Side-chain swaps in a minibinder against a winged helix DNA-binding domain protein

The binder covers a mostly helical surface, interrupted by a short loop, toward the C-terminal end of a winged helix DNA-binding domain protein from Pseudomonadota. All structures and binding outcomes here are computed predictions, and none is measured.

Target sequence: MPQKSRQSRPSGSEAASDASPETTHLTPVTAQLCFTLYSSSLTMTKAFKPLLNEIGLTYPQYLVLLALGDAGRALTVSALGEQLFLDSGTLTPLLKRMESAGLLNRCRSTVDERHVELSLTEAGQDTCRRARAVPVALGPATGCSARELSELVSALQGVRSALTRHLDAVAGD

Starting minibinder, 75 residues: SRKLVKWSIEKAILEAEKQGNKEMERELEELLEELDRAETKEEIKEVARKFIRVHMKYQGKPFDFQELLEKFIRQ

The two are predicted to dock like this:
């Protein structure tokens, strides 16, 4: 019994990716959010790239550098991964390259030798200071005021926290 | 440029609000009004210089991205 014509349904992401302003009210808002986050992330990364290239950073290296600079202390690889939403398989090669570039040190913890601790070098702190200007340089390009972006960040952080709790709950089943 | 100066001042207003520093907020809002009236590149640079001075007056240190703004002023 061939079933070639009965179960043809496009994925929700295809429907969301084809949505235009004129049809947005017909697409569920959750699907609109999903595609908007995906495409905004890609576009933001592209916008950062020329500025980061001027200071010798890729976008993931930039994120690591800022997280370590903001911490003001050594972090474990695990703590950094949690903060950046990255697993160790992604982080380890990235950190090795940053260490080779002289931006950070990786050391075994003296308290628990199973853990690697990360801290910025003097050169890493200097690069981090320069990197802090990059988001400010792009602020005007968003077309939003600083307040509008702050409100957007807060809203998205709330959604991310709720989804994280949901995922934790289903994993506990 | 004008957008960069405006963005910088707006960001500083948000920080002053978090600190409850109403006097800093007021002075920065006056700078936004002055920026809106500015018609030449030199007038915009003057607002940027005033912003740097207002930030130093209330915070006692340069802001993290001050070199970016100083680069604009030197053009």
């Amino acid at each position: 019994m061939p079933q070639k014509s009965r179960q043809s349904r496009p994925s929700g992401s295809e429907a969301a990716s084809d949505a235009s302003p004129e049809t947005t009210h017909l697409t569920p808002v959750t699907a609109q959010l999903c595609f908007t986050l995906y495409s905004s992330s890609l576009t933001m990364t592209k916008a950062f790239k020329p500025l980061l290239n001027e200071i010798g950073l890729t976008y993931p290296q930039y994120l690591v550098l800022l997280a370590l600079g903001d911490a003001g202390r050594a972090l474990t690889v695990s703590a950094l991964g949690e903060q950046l939403f990255l697993d160790s398989g992604t982080l380890t090669p990235l950190l090795k390259r940053m260490e080779s570039a002289g931006l950070l040190n990786r050391c075994r913890s003296t308290v628990d030798e199973r853990h690697v601790e990360l801290s910025l070098t003097e050169a890493g702190q200097d690069t981090c200071r320069r990197a802090r200007a990059v988001p400010v340089a792009l602020g005007p390009a968003t077309g939003c005021s600083a307040r509008e972006l702050s409100e957007l960040v807060s809203a998205l952080q709330g959604v991310r926290s709720a989804l994280t709790r949901h995922l934790d709950a289903v994993a506990g089943d | 440029s004008r957008k960069l100066v405006k963005w910088s001042i707006e960001k500083a207003i948000l920080e002053a609000e978090k600190q409850g520093n109403k006097e800093m907020e007021r002075e920065l809002e006056e700078l936004l009004e002055e920026l809106d009236r500015a018609e030449t590149k030199e007038e915009i640079k003057e607002v940027a210089r005033k912003f740097i001075r207002v930030h130093m007056k209330y915070q006692g240190k340069p802001f993290d991205f001050q070199e970016l703004l100083e680069k604009f002023i030197r053009q």

Each variant is made from, and compared with, the template, meaning the best design up to that point. Swaps are always in the binder.

F65G gives a large predicted gain. The starting design has no reliable placement on the target, whereas the variant settles with G65, in a binder loop, just grazing target A133 and V136. Since glycine offers almost no contact, the benefit probably comes from removing an obstructive ring or letting the loop turn more freely. This variant becomes the template.

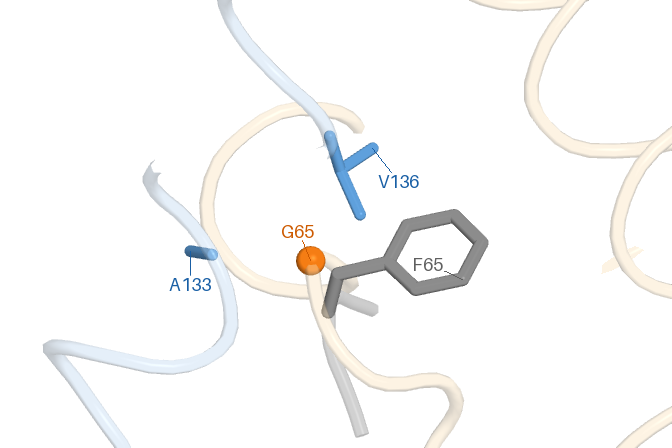
F65G beside target A133 and V136, with the old side chain in gray, the new residue in orange and target residues in blue. The close-ups each come from a single predicted structure, whose polar contacts are dashed; the discussion ignores those that don't recur across predictions.

W7F, in helix 1, brings a predicted gain. Both rings rest against target V136, G139, P140, A146 and L149, a nonpolar patch. The tryptophan's hydrogen bond to the backbone of target C144 disappears, while binder E10 comes to lie against target S145. The smaller ring may let the helix seat better, outweighing the lost bond. F7 joins G65 in the template.

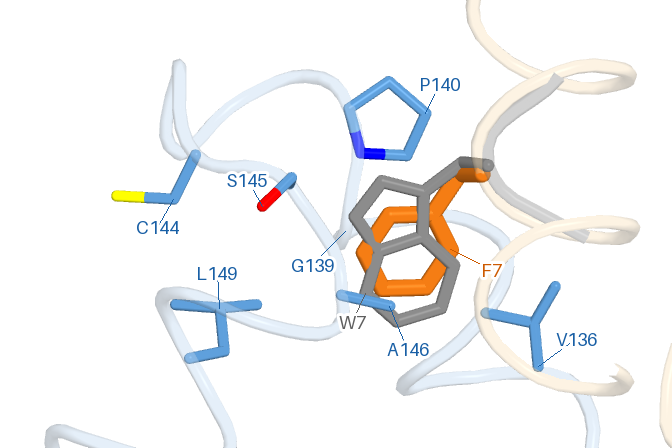
W7F among target V136, G139, P140, C144, A146 and L149.

Together, F7W, G65L and L68A cause a large predicted loss. The binder no longer has a dependable pose. These swaps restore the less favored tryptophan, return bulk to the loop and shorten the helix 4 leucine that covers target A133, V136 and A137. Each could contribute, and none is kept.

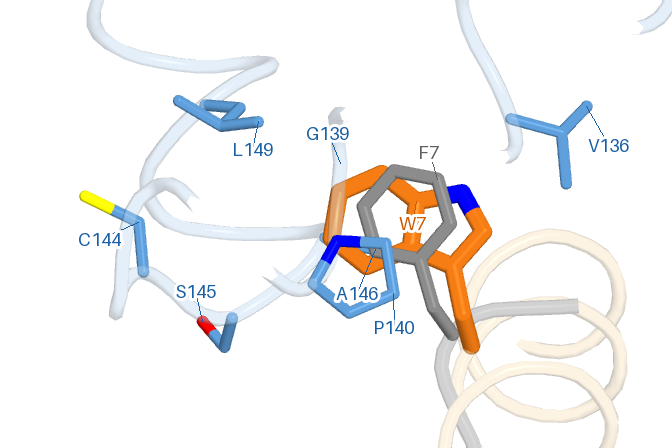
F7W with target V136, G139, P140, A146 and L149.

With E10I, the predicted loss is large. In the template, binder E10 lies against target S145 and hydrogen-bonds to the backbone of A146; with isoleucine, the binder's placement becomes uncertain. A carboxylate can accept a hydrogen bond from an exposed backbone amide and a hydrocarbon cannot, so the swap likely removes a polar anchor.

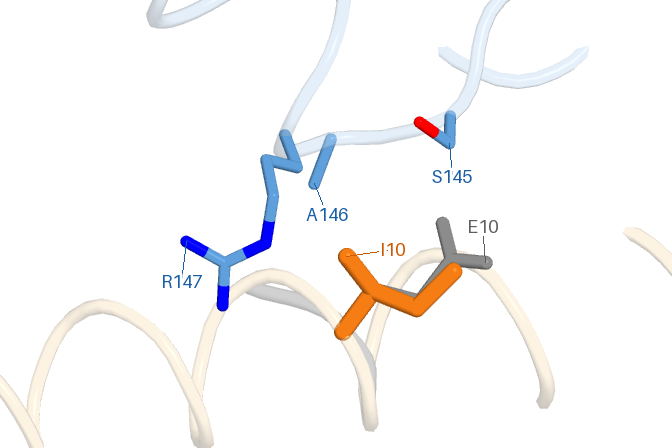
E10I, overlaid on the template's pose, near target S145, A146 and R147.

K3G leaves predicted binding about the same. Binder K3, near the start of helix 1, leans on target P140, which glycine hardly reaches. That contact appears dispensable, and the template stays as it is.

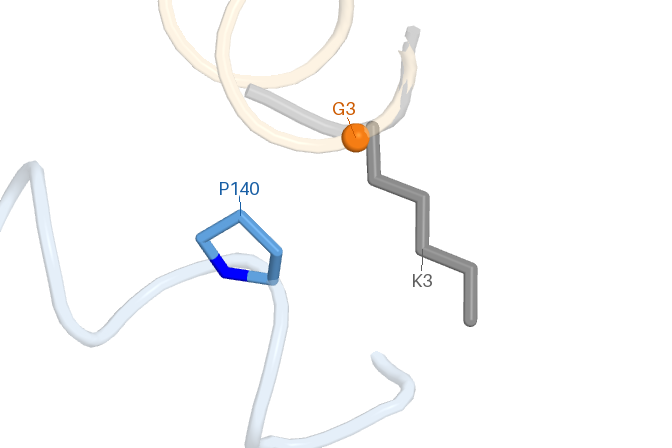
K3G next to target P140.

A predicted loss follows from M24F, E29K and D64P combined. Binder positions 24 and 29, in helix 2, make no lasting target contact before or after. In the loop, D64 rests on target R132, whereas proline only brushes R132 and V136, and binder F7 and F63 both lose their packing against target V136. Proline's constrained backbone may reshape the loop, though an indirect effect of the helix 2 swaps cannot be excluded.

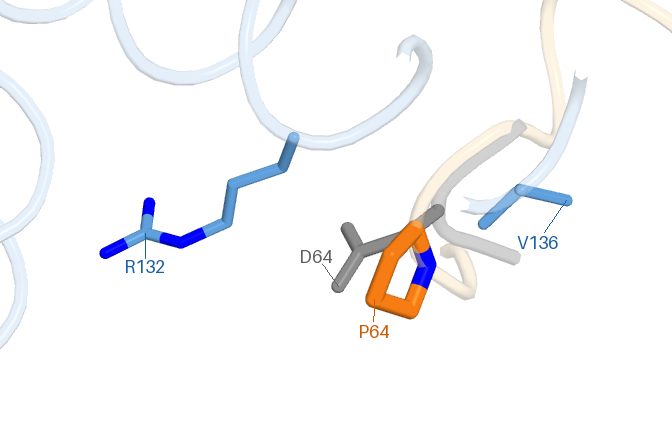
D64P beside target R132 and V136.

F7M produces a large predicted loss. The phenylalanine spans the patch around target G139 and P140, and with methionine no convincing pose emerges. Both residues are hydrophobic, which suggests that shape matters too: a flat, rigid ring can lie across glycine and proline in a way that a flexible chain matches poorly.

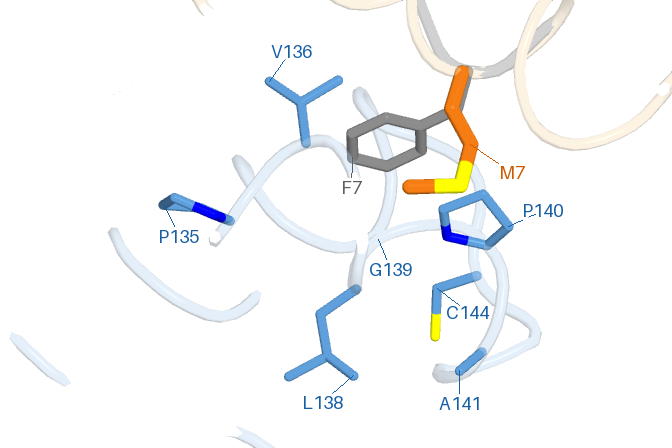
F7M, superimposed on the template's pose, with target V136, G139, P140 and C144.

L4R also results in a large predicted loss. Binder L4 only skims target V136 and P140, and arginine likewise skims A137 and P140, while binder F63 comes away from target V136. Such modest changes do not explain the size of the loss. The charge may be poorly accommodated beside this nonpolar surface, or may disturb the binder's own packing.

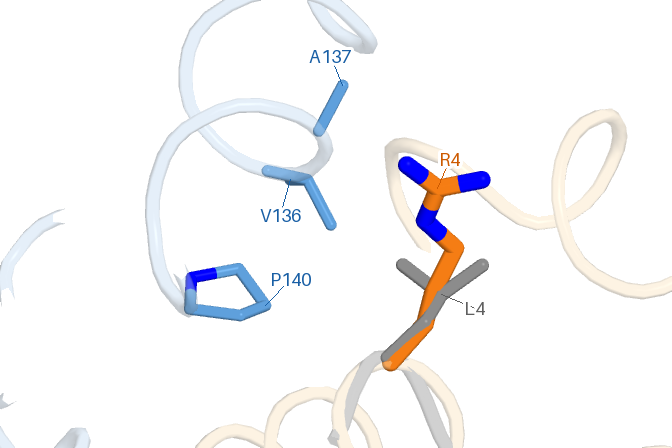
L4R near target V136, A137 and P140.

For E67Q, the prediction is essentially unchanged. Binder E67, in helix 4, forms a salt bridge with target R129, and the neutral glutamine trades it for glancing contact with R130 and A133. The bridge seems to add little, as is common for charge pairs exposed to water. The template retains E67.

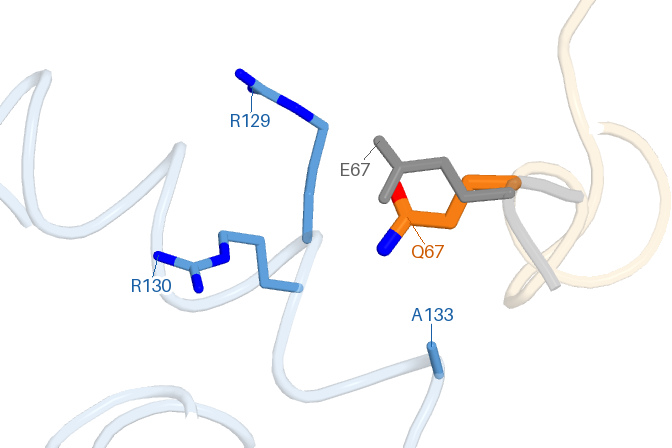
E67Q with target R129, R130 and A133.

Combining F7V, E10T and L68H leads to a large predicted loss. The variant cannot be placed with confidence. Valine lacks the ring that covers target G139 and P140, threonine is probably too short to reach the target backbone at A146, and histidine brings polarity where leucine meets target A133, V136 and A137. Their separate costs are unresolved.

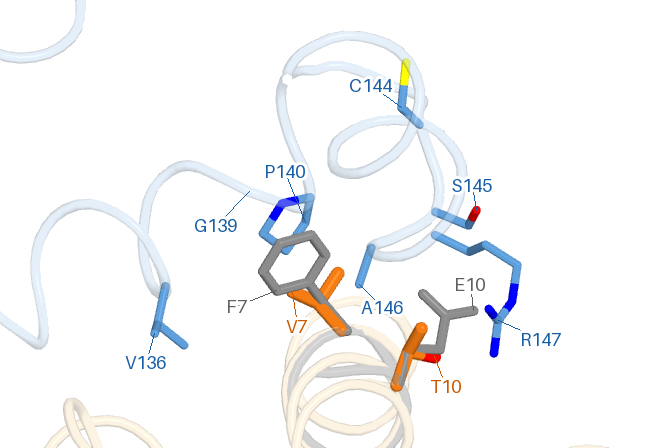
F7V and E10T, laid onto the template's pose, near target V136, G139, P140, S145 and A146.

F63R registers a predicted loss. The loop phenylalanine sits against target V136, while arginine finds no steady partner on the target. Helix 1 loosens too, with binder K3 losing its packing against target P140, and binder F7 and K11 theirs against V136. A charged group near this hydrophobic spot may shift how the binder sits.

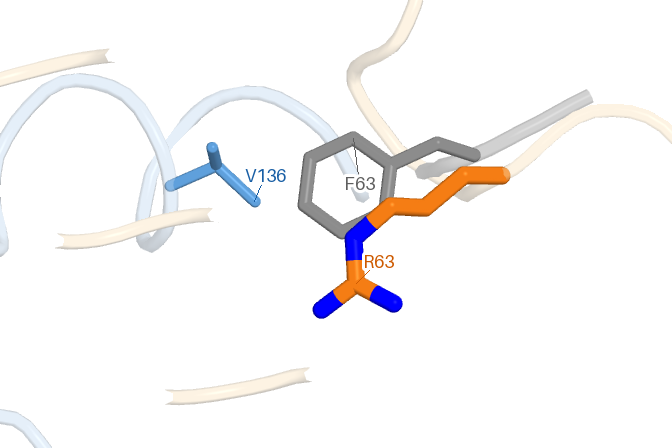
F63R beside target V136.

K3E makes no appreciable difference to predicted binding. Glutamate rests on target P140 as lysine does, presumably through the carbon portion of its side chain. Charge seems to matter little at this position, and the swap is not carried forward.

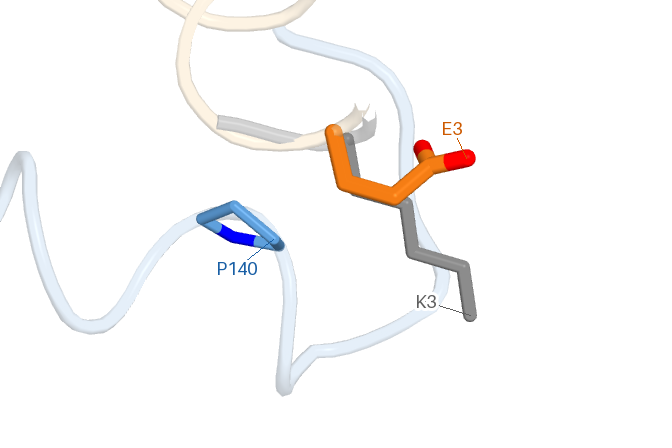
K3E alongside target P140.

The variant with K3W, F7Y and E17Y shows a large predicted loss. Its position on the target is ill defined. The swaps add bulk where the template meets target P140, put a hydroxyl on the central ring and remove the charge with which binder E17 forms a salt bridge to target R147. This variant alone cannot say which is responsible.

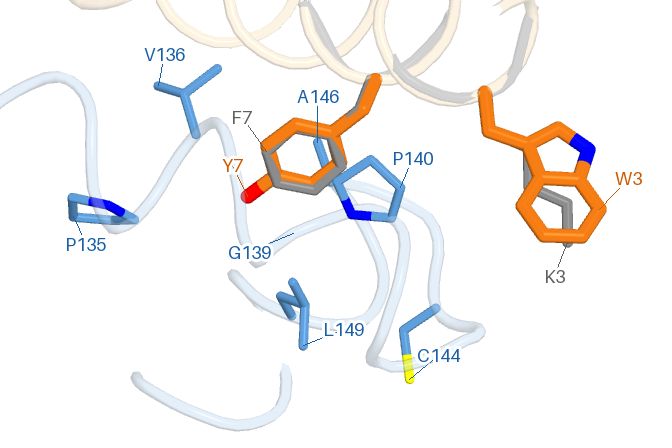
F7Y and K3W with target V136, G139, P140, A146 and L149.

E10W incurs a large predicted loss. Where glutamate engages target S145 and the backbone of A146, tryptophan leaves the binder without a trustworthy pose. An aromatic residue thus fares as poorly as isoleucine, supporting the inference that this site favors a hydrogen-bond acceptor over hydrophobic bulk.

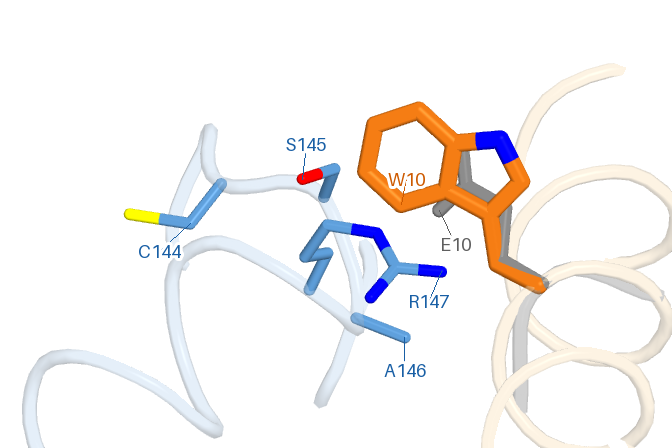
E10W, overlaid on the template's pose, beside target C144, S145, A146 and R147.

F7Y, K11R and E67D together leave the prediction about level. Tyrosine covers the same target residues as phenylalanine, and aspartate preserves the salt bridge to target R129. Binder K11 presses against target V136, whereas arginine only grazes V136 and A146. Tyrosine is therefore tolerated in this combination, which points toward K3W or E17Y in the earlier loss without proving it. The template is unchanged.

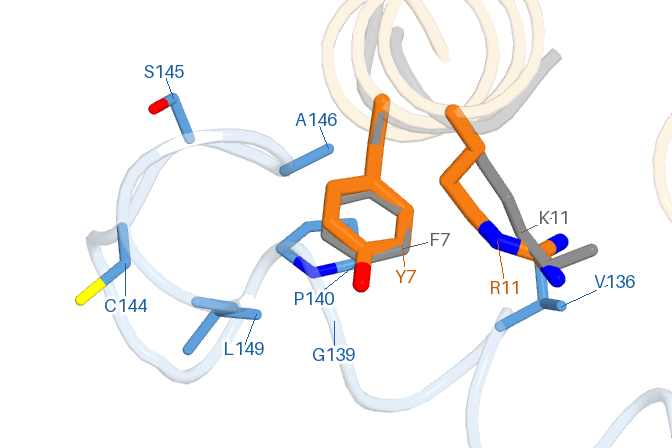
F7Y and K11R among target V136, G139, P140, A146 and L149.

A large predicted loss accompanies L4F, I13V and L68F. Binder F4 makes fuller contact than leucine, lying on target V136, A137 and P140, while F68 keeps target A133 and A137 but gives up V136. Binder position 13 only brushes target R147 either way. Binder F7 picks up target S145, but F7 and F63 lose their packing on V136, and binder K3 its packing on P140. The added rings may crowd their neighbors out of place.

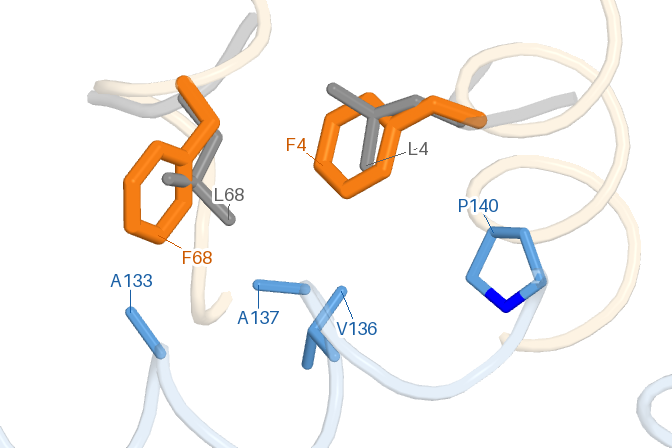
L68F and L4F near target A133, V136, A137 and P140.

K11L, F63M and I73L yield a predicted gain. Binder L11 keeps the lysine's contact with target V136 and adds A146. M63 lacks the phenylalanine's hold on V136, binder F7 also parts from that valine, and binder position 73 has no steady target contact before or after. An uncharged leucine between nonpolar target residues is a plausible source of the gain, although no variant isolates it. All three swaps enter the template.

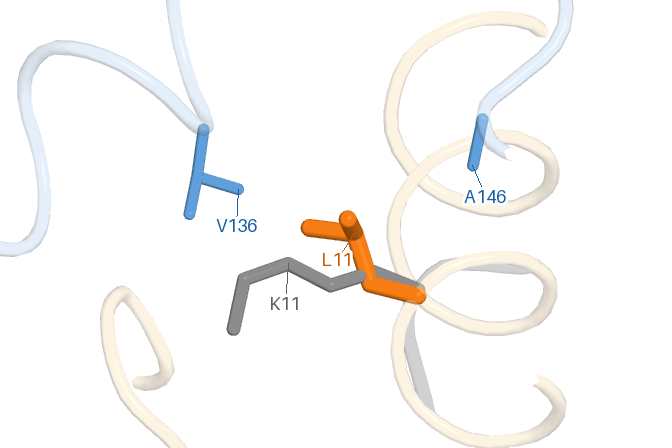
K11L with target V136 and A146.

This variant is the best design overall. It carries W7F, K11L, F63M, F65G and I73L, and shows a large predicted gain over the start, with a confidently modelled interface.

Final sequence: SRKLVKFSIELAILEAEKQGNKEMERELEELLEELDRAETKEEIKEVARKFIRVHMKYQGKPMDGQELLEKFLRQ

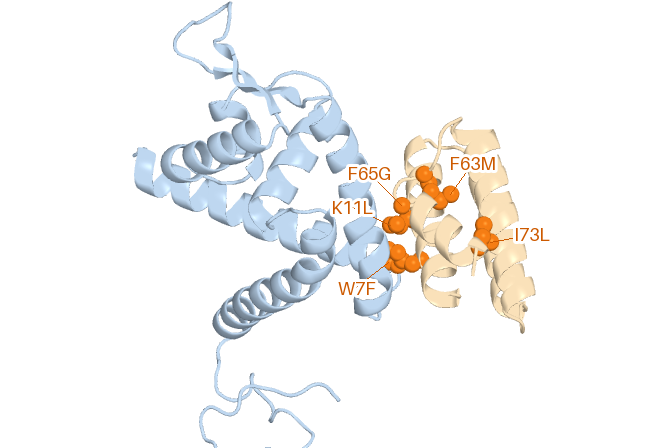
The whole final complex, with the target in pale blue, the binder in pale orange and side chains that differ from the start as orange spheres.

The predictions favor a binder whose helix 1 supplies a nonpolar center with polar anchors alongside. Binder position 7 calls for a single aromatic ring over target G139, P140, A146 and L149, with phenylalanine preferred to tryptophan and tyrosine tolerated in one combination. Position 10 favors glutamate, against target S145 and the backbone of A146. Leucine appears to suit position 11, on target V136 and A146, and position 68, on target A133, V136 and A137, though both are changed only alongside other swaps. Binder L14 against target A146 and R147, binder E17 paired with R147, and binder D64 on target R132 complete the modelled interface, with their individual worth untested. In the binder loop, glycine is strongly favored over phenylalanine at position 65, while positions 3 and 67 allow some variation.

The predictions disfavor methionine at binder position 7, hydrophobic replacements at 10 and arginine at 4 or 63. On the weaker evidence of combined swaps, they also argue against proline at 64 and against fitting aromatic rings into both 4 and 68.